User: The target is a tail fiber protein from Pseudomonadota: MQSIETHETNPSVDDNSVTLDTPISRGKTTINTLNLRKPQSGELRGVQLIELLNMDVATLIKILPRITSPSITAPEAAGMDPADLLACGSKISAFLLQKSVKTDVCLVA
The starting binder is an antibody Fv: VH: QVQLVQSGAEVKKPGSSVKVSCKASGGNFRTSVINWVRQAPGQGLEWMGGILPIIDKINYAQKFQGRVTITADKSTSTAYMELSSLRSEDTAVYYCARTQLTFDDKIEIEGVWGQGTTVTVSS VL: QSVLTQPPSASGTPGQRVTISCSGSSSIIVLFNVNWYQQLPGTAPKLLIYDNNQRPSGVPDRFSGSKSGTSASLAISGLQSEDEADYYCAAQSVALALLVFGGGIKLTVL

Predicted structure:
């Protein structure tokens, strides 16, 4: 008699997550997904909005440690695949736009 | 040599769909944004949506949400725009336009446009 | 109704300097990069200015872009008859995969 494990459907991943093309290694474990959250104003200290909207690499490396779960370090962010950095930058840009700006560019009703 | 070559002109009936292709050569397709822009006769340029293939990021203009589908095939470096439920008002020239991302230090091409695809919707 | 507002037409004479305007909210003009496109009759648009004030290779230096406050401007010095075209401003965010156009302005060279 062969037993088959029941497949359980995972909950939907939040729109605020990035699945990494190149996982981040931490010795025994691997980070495959980063959850990004909307930064609070204090977490934007030393970060210019225009640099984030243009996906400036140095600026991304600075902010990602502050807003990722699991929290990554600056050296880890600096070692990320450019595609994974780009994905993070796109998510962050969407967080920082007020609804009125998104409406003005006709992204929402 | 960076080029965008679009599929040929189409004549369509109201209620049908059209799918326009945009094949990119040169540069890095995965890290390019491909925008779809249309122009009806005597009218201005109208953005329909854009795609960033490396992360499958897609945005649509609210006006076209629900009727337009934009996709990309990274293996053939080709973007597609499909517009459904066609009406006579959809008669236009449809363009694809490409912008290379700043992470690629070899950005030598900005604002490359395809030649345009004329879509005529008539009964 | 365009997100970016341009006057419908402008005119100048050969040799003059003309300035073409593009207005938007301060959020749009400040936060996004402004591009300028030239469209000759019957042709695809051509990029003249990207990132507010940068010229692609092959665009003459008599074309210049700037932005301030709630507006962006395209200046054309030494106006020539072949500059008669439609001109569009656009706001671009590459991170958000968007490119939003103004209504366009027809420049007539008299």
């Amino acid at each position: 008699m062969q037993s088959i494990e029941t497949h359980e459907t995972n909950p939907s991943v939040d729109d605020n997550s990035v699945t990494l093309d190149t996982p981040i290694s931490r010795g025994k474990t691997t980070i495959n997904t980063l959850n990004l959250r909307k930064p609070q104003s204090g977490e934007l200290r030393g970060v210019q909005l225009i640099e984030l909207l243009n996906m400036d690499v140095a600026t991304l490396i600075k902010i990602l440690p502050r807003i990722t779960s699991p929290s990554i370090t600056a050296p880890e962010a600096a070692g990320m695949d450019p595609a994974d950095l780009l994905a993070c930058g796109s998510k962050i840009s969407a967080f920082l736009l007020q609804k009125s700006v998104k409406t003005d560019v006709c992204l929402v009703a | 040599q960076v080029q965008l070559v679009q599929s040929g002109a189409e004549v369509k009936k109201p209620g049908s769909s059209v799918k326009v292709s945009c094949k990119a050569s040169g540069g890095n397709f995965r890290t390019s944004v491909i925008n779809w822009v249309r122009q009806a006769p005597g009218q201005g340029l109208e953005w329909m949506g854009g795609i960033l293939p490396i992360i499958d990021k897609i945005n649509y203009a609210q006006k076209f949400q629900g009727r337009v589908t934009i996709t990309a095939d990274k293996s053939t470096s080709t973007a597609y725009m499909e517009l459904s439920s066609l009406r006579s008002e959809d008669t236009a020239v449809y363009y694809c336009a490409r912008t290379q991302l700043t992470f690629d230090d070899k950005i030598e091409i900005e604002g490359v446009w395809g030649q345009g695809t004329t879509v005529t919707v008539s009964s | 109704q365009s997100v970016l507002t341009q006057p419908p037409s402008a005119s100048g004479t050969p040799g003059q300097r003309v300035t073409i305007s593009c207005s938007g909210s301060s959020s749009i003009i400040v936060l996004f990069n402004v591009n300028w496109y030239q469209q000759l009759p019957g042709t695809a648009p051509k990029l003249l200015i990207y990132d507010n004030n940068q010229r692609p290779s092959g665009v003459p230096d008599r074309f210049s872009g700037s932005k301030s406050g709630t507006s962006a401007s395209l200046a054309i010095s030494g106006l020539q008859s072949e500059d008669e075209a439609d001109y569009y401003c656009a706001a671009q965010s590459v991170a958000l995969a968007l490119l939003v156009f103004g209504g366009g302005i027809k420049l007539t060279v008299l």
What is the site like?

Model: It is largely helical and hydrophobic. Numbering sequentially along each chain, VH loops cover target Ala83, Leu86 and Ala87, while VL loops cover target Leu53, Ala94, Leu97 and Val105. Every structure and binding verdict here comes from computation, not measurement.

User: How does binding shift, if at all, with VL Ser93→Phe?

Model: This CDR-L3 serine has no steady contact. Predicted binding shifts upward. The phenylalanine rests against target Leu53 and Ser93, probably filling space that serine leaves empty, and the binder repositions. This mutant becomes the reference, the best design so far, on which further replacements are made.

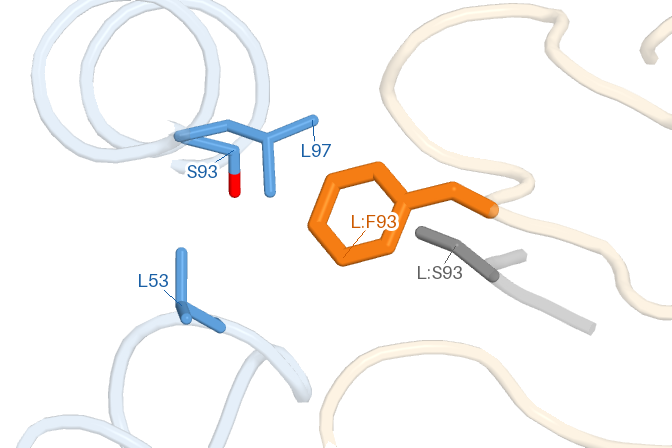
VL Ser93→Phe beside target Leu53, Ser93 and Leu97, with the old side chain gray, the new orange and the target blue. In every panel, a dashed line is a polar contact in that particular model; the description keeps to bonds found in a majority of the models.

User: How does VH Ile54→Val + VH Asp104→Gly + VL Phe93→His compare with the reference?

Model: Ile54 touches target Ala83 and Ala87, Asp104 makes a backbone hydrogen bond to target Met55 near the like-charged Asp56, and Phe93 meets target Leu53 and Ser93. The mutant falls short in predicted affinity. Val54 keeps only Ala87, Gly104 bonds to target Asn54 instead, and His93 merely grazes its neighbors. Looser packing may be responsible, though no replacement is isolated.

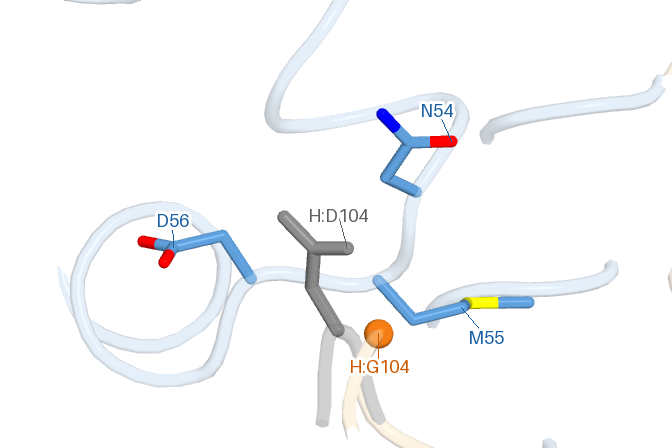
VH Asp104→Gly with target Asn54, Met55 and Asp56.

User: Rate VH Ile54→Val + Lys57→Asp + Ile58→Thr.

Model: Of these CDR-H2 residues, only Ile54 has steady contacts, with target Ala83 and Ala87. The change is predicted to be highly beneficial, and all three replacements join the reference. Val54 adds target Leu86, Asp57 brushes target Ser90, and Thr58 has no steady partner. VH Thr31, Leu52 and Asn59 gain target Pro82, Leu86 and Lys102, respectively. Together, the replacements may seat the loop better.

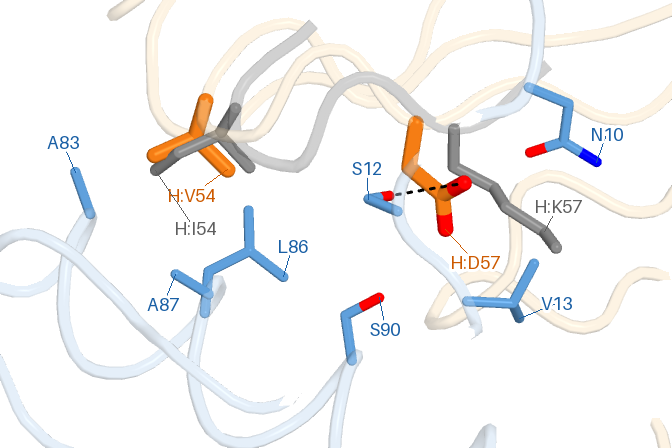
VH Ile54→Val + Lys57→Asp with target residues including Ala83, Leu86, Ala87 and Ser90.

User: Report the expected outcome of VL Phe93→His + Ala95→Leu.

Model: Phe93 now contacts target Leu53, Ser93 and Leu97, while Ala95 touches target Met55 and hydrogen-bonds through its backbone to Ser90. Expected binding is greatly impaired. His93 makes only glancing contacts, and Leu95 adds packing but loses the hydrogen bond. Polarity at 93, bulk at 95 or both could be the cause.

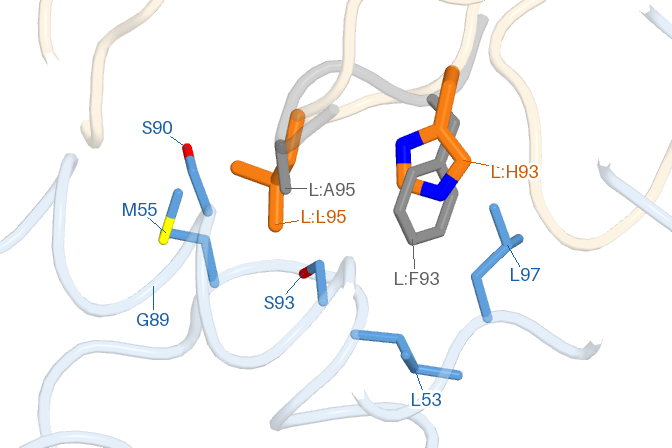
VL Phe93→His + Ala95→Leu with target Leu53, Met55, Ser90, Ser93 and Leu97.

User: Does binding shift with VH Asp57→Ser + Lys106→Glu?

Model: Asp57 brushes target Ser90, and Lys106, in CDR-H3, has no steady partner. Predicted binding shifts sharply downward. Neither new residue engages the target, and VH Leu52 and Val54 lose target Leu86, suggesting an indirect effect.

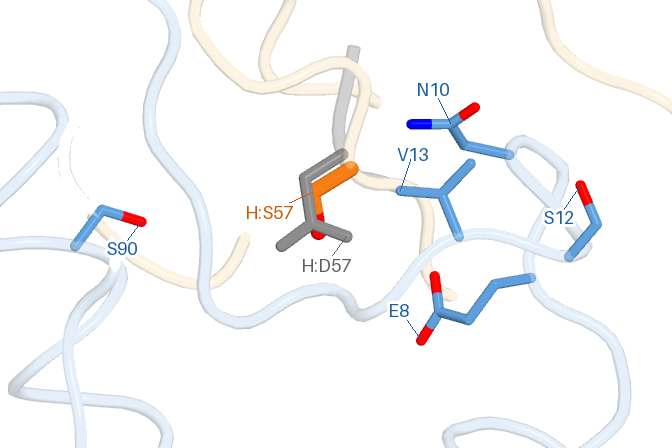
VH Asp57→Ser with target Glu8, Asn10, Ser12, Val13 and Ser90.

User: How does VL Leu96→Asp compare with the reference?

Model: This CDR-L3 leucine lies against target Ser93, Ala94 and Leu97. The mutant falls far short in modelled affinity. Aspartate holds none of those contacts, and the binder moves. A short, charged side chain probably cannot repay the cost of shedding water on this mostly nonpolar patch.

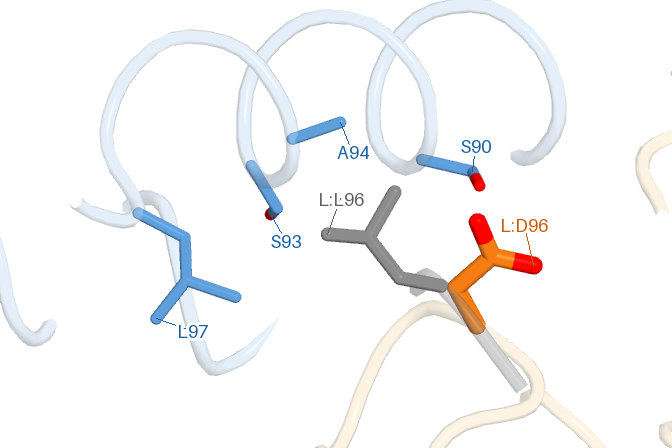
VL Leu96→Asp with target Ser90, Ser93, Ala94 and Leu97.

User: Rate VH Thr58→Ile + VL Val30→Ile.

Model: Thr58 has no lasting contact, and Val30, in CDR-L1, skims target Ile50. The pair is very harmful, by prediction. Neither isoleucine settles on the target, and VH contacts with target Pro82, Ala83 and Leu86 rearrange. The replaced residues' own contacts do not explain so large a loss.

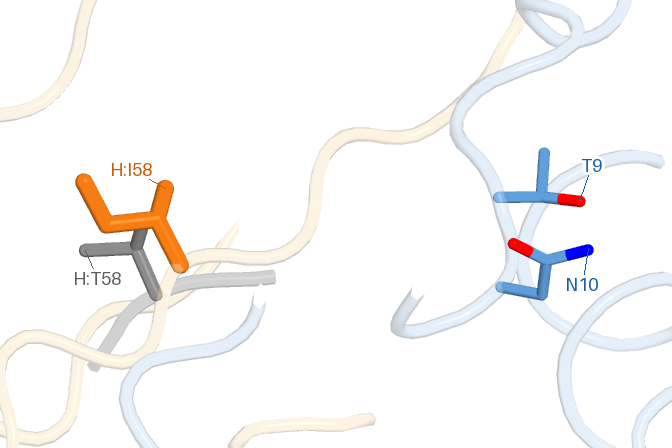
VH Thr58→Ile with target Thr9 and Asn10.

User: Report the expected outcome of VH Asp56→Pro.

Model: This CDR-H2 aspartate does not engage the target. Expected binding is comparable to the reference, which stays. Proline finds no partner either, which may explain the tolerance.

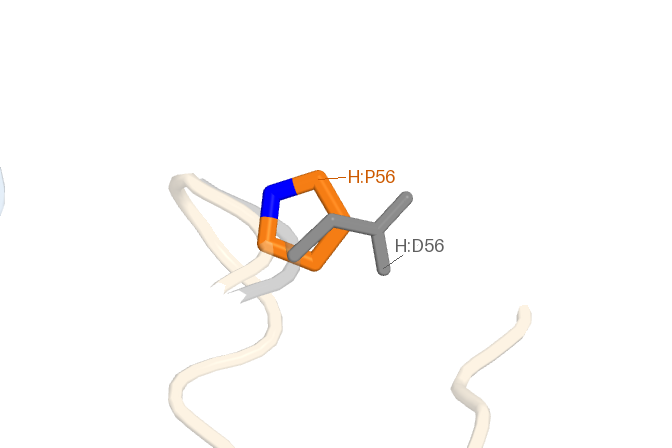
VH Asp56→Pro, with no target residue close enough to draw.

User: How does binding shift, if at all, with VL Phe93→Leu?

Model: The ring spans target Leu53, Ser93 and Leu97. Computed binding shifts downward. Leucine keeps both target leucines but misses Ser93, suggesting that hydrophobicity alone cannot replace the ring's broad face.

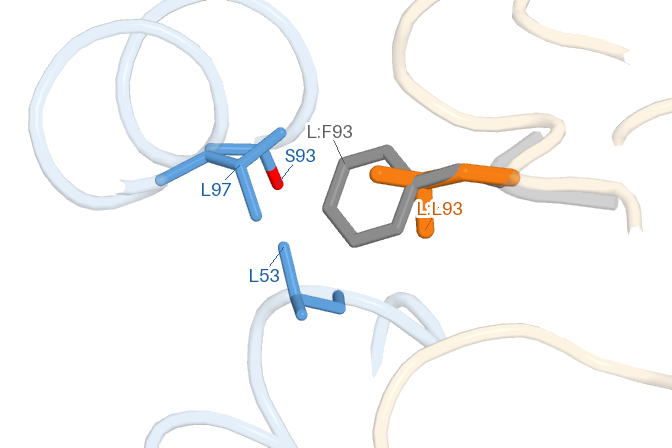
VL Phe93→Leu with target Leu53, Ser93 and Leu97.

User: How does VH Asp57→Leu + VH Leu101→Ile + VL Phe93→His compare?

Model: Asp57 skims target Ser90, Leu101 in CDR-H3 touches target Leu86, and Phe93 covers its three partners. The mutant falls far short in predicted affinity. Leu57 has no steady contact, Ile101 retains Leu86, and His93 trades packing for a hydrogen bond to target Leu53's backbone. That trade may be costly, but the other replacements could contribute.

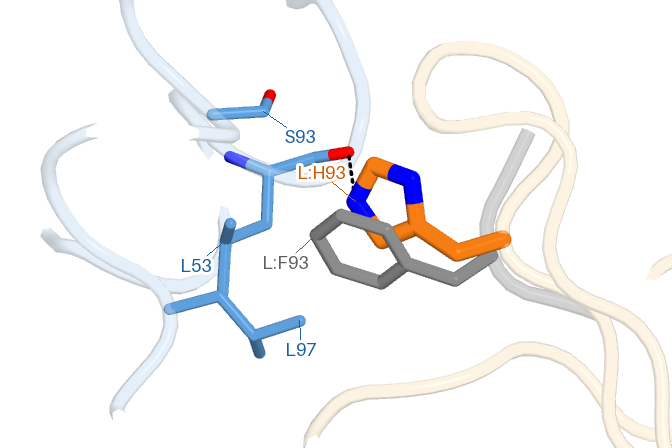
VL Phe93→His with target Leu53, Ser93 and Leu97.

User: Rate VL Leu99→Trp.

Model: This CDR-L3 leucine lightly touches target Val105 and Ala109. The predicted effect is neutral, so the reference stays. Tryptophan only grazes Val105, so its extra surface apparently goes unused.

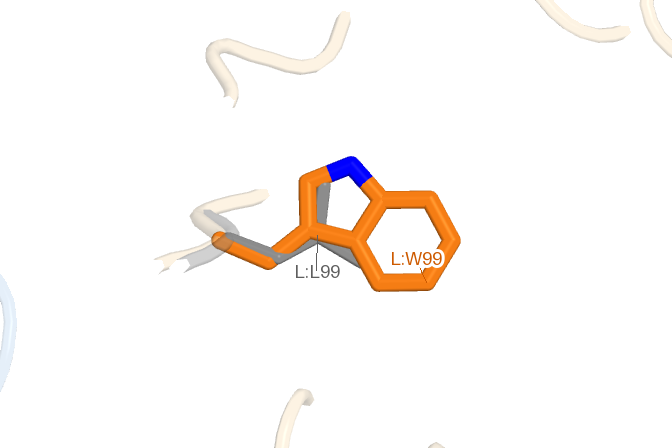
VL Leu99→Trp, with no target residue close enough to draw.

User: Report the expected outcome of VL Phe93→Met.

Model: Phe93 sits against target Leu53, Ser93 and Leu97. Expected binding is greatly impaired. Like leucine, methionine keeps the two target leucines and loses Ser93. Its flexibility might add a penalty, though these contacts do not explain why it fares worse.

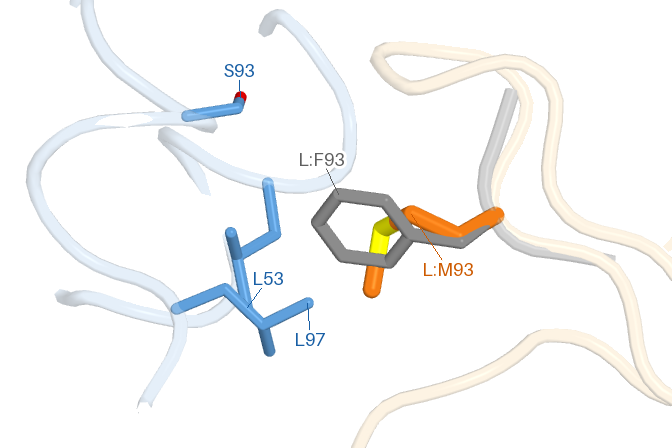
VL Phe93→Met with target Leu53, Ser93 and Leu97.

User: Does binding shift with VL Val94→Leu?

Model: Val94 just reaches target Met55. Predicted binding shifts steeply downward. Leucine loses that touch, and several VH contacts rearrange. The β-branched valine may help shape CDR-L3, since its slight contact hardly accounts for the drop.

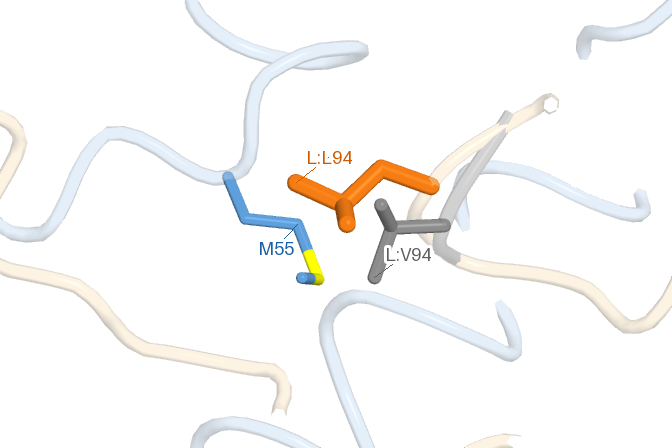
VL Val94→Leu with target Met55.

User: How does VH Asp56→Ser + Asp104→Gly compare with the reference?

Model: VH Asp56 has no steady partner, and Asp104, in CDR-H3, now only grazes target Val57. The mutant is predicted to outperform the reference and takes its place. Ser56 and Gly104 leave those local contacts unchanged, but VH Asp57 gains a salt bridge to target Lys91, and VL Ile28 and Val100 gain target Val105. Removing two negative charges or freeing the backbone may let the loops settle, though neither replacement earns credit alone.

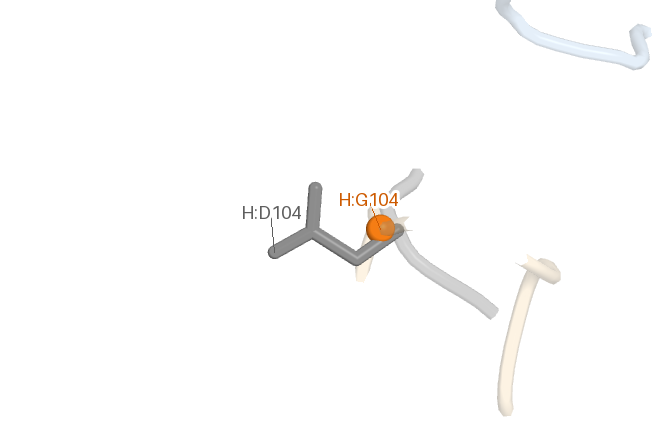
VH Asp104→Gly, with no target residue close enough to draw.

User: Rate VL Ala95→Thr + Leu96→Val.

Model: Ala95 meets target Met55 and Ser90, while Leu96 covers target Ser93, Ala94 and Leu97. The pair is predicted to be very harmful. Thr95 keeps alanine's contacts and adds a hydrogen bond to target Ser93, but Val96 loses Leu97. Shorter reach at 96 or crowding at 95 may outweigh the new bond.

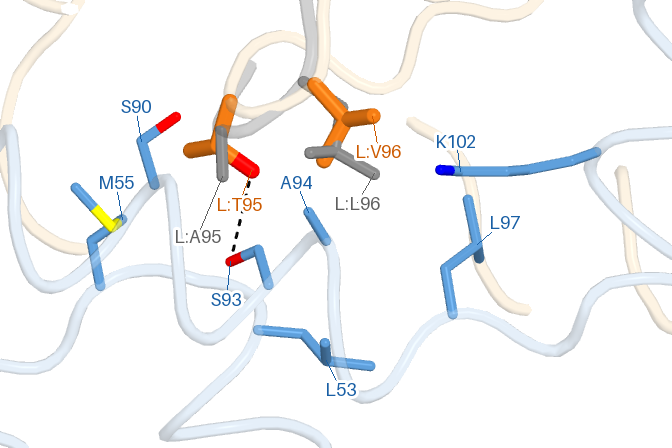
VL Ala95→Thr + Leu96→Val with target residues including Met55, Ser90, Ser93, Ala94 and Leu97.

User: Which design is best overall?

Model: The one carrying VH Ile54→Val + Asp56→Ser + Lys57→Asp + Ile58→Thr + Asp104→Gly and VL Ser93→Phe. Its predicted binding is far better than the start's, and its interface is modelled with confidence.
Its sequence is: VH: QVQLVQSGAEVKKPGSSVKVSCKASGGNFRTSVINWVRQAPGQGLEWMGGILPVISDTNYAQKFQGRVTITADKSTSTAYMELSSLRSEDTAVYYCARTQLTFGDKIEIEGVWGQGTTVTVSS VL: QSVLTQPPSASGTPGQRVTISCSGSSSIIVLFNVNWYQQLPGTAPKLLIYDNNQRPSGVPDRFSGSKSGTSASLAISGLQSEDEADYYCAAQFVALALLVFGGGIKLTVL

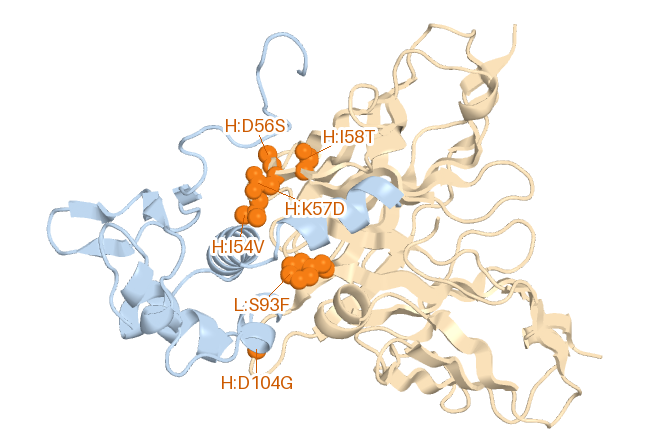
The final complex, with the target pale blue, the binder pale orange and the replaced side chains as orange spheres.

User: What does this target want from a binder?

Model: The predictions favor closely fitted hydrophobic side chains on its helices. In VL, that means aromatic Phe93 across target Leu53, Ser93 and Leu97, nonpolar Leu96 reaching target Ala94 and Leu97, and Val94 and probably a small Ala95 between them. In VH, Leu52, Val54, Leu101 and Phe103 surround target Leu86, while Asp57 and Asn59 make polar links to target Lys91 and Lys102. The VH replacements are supported only as groups.

The predictions disfavor aspartate at VL 96, leucine at VL 94, and leucine or methionine at VL 93, where histidine also appears only in losing combinations. Proline at VH 56 and tryptophan at VL 99, both peripheral, are tolerated but bring no expected gain.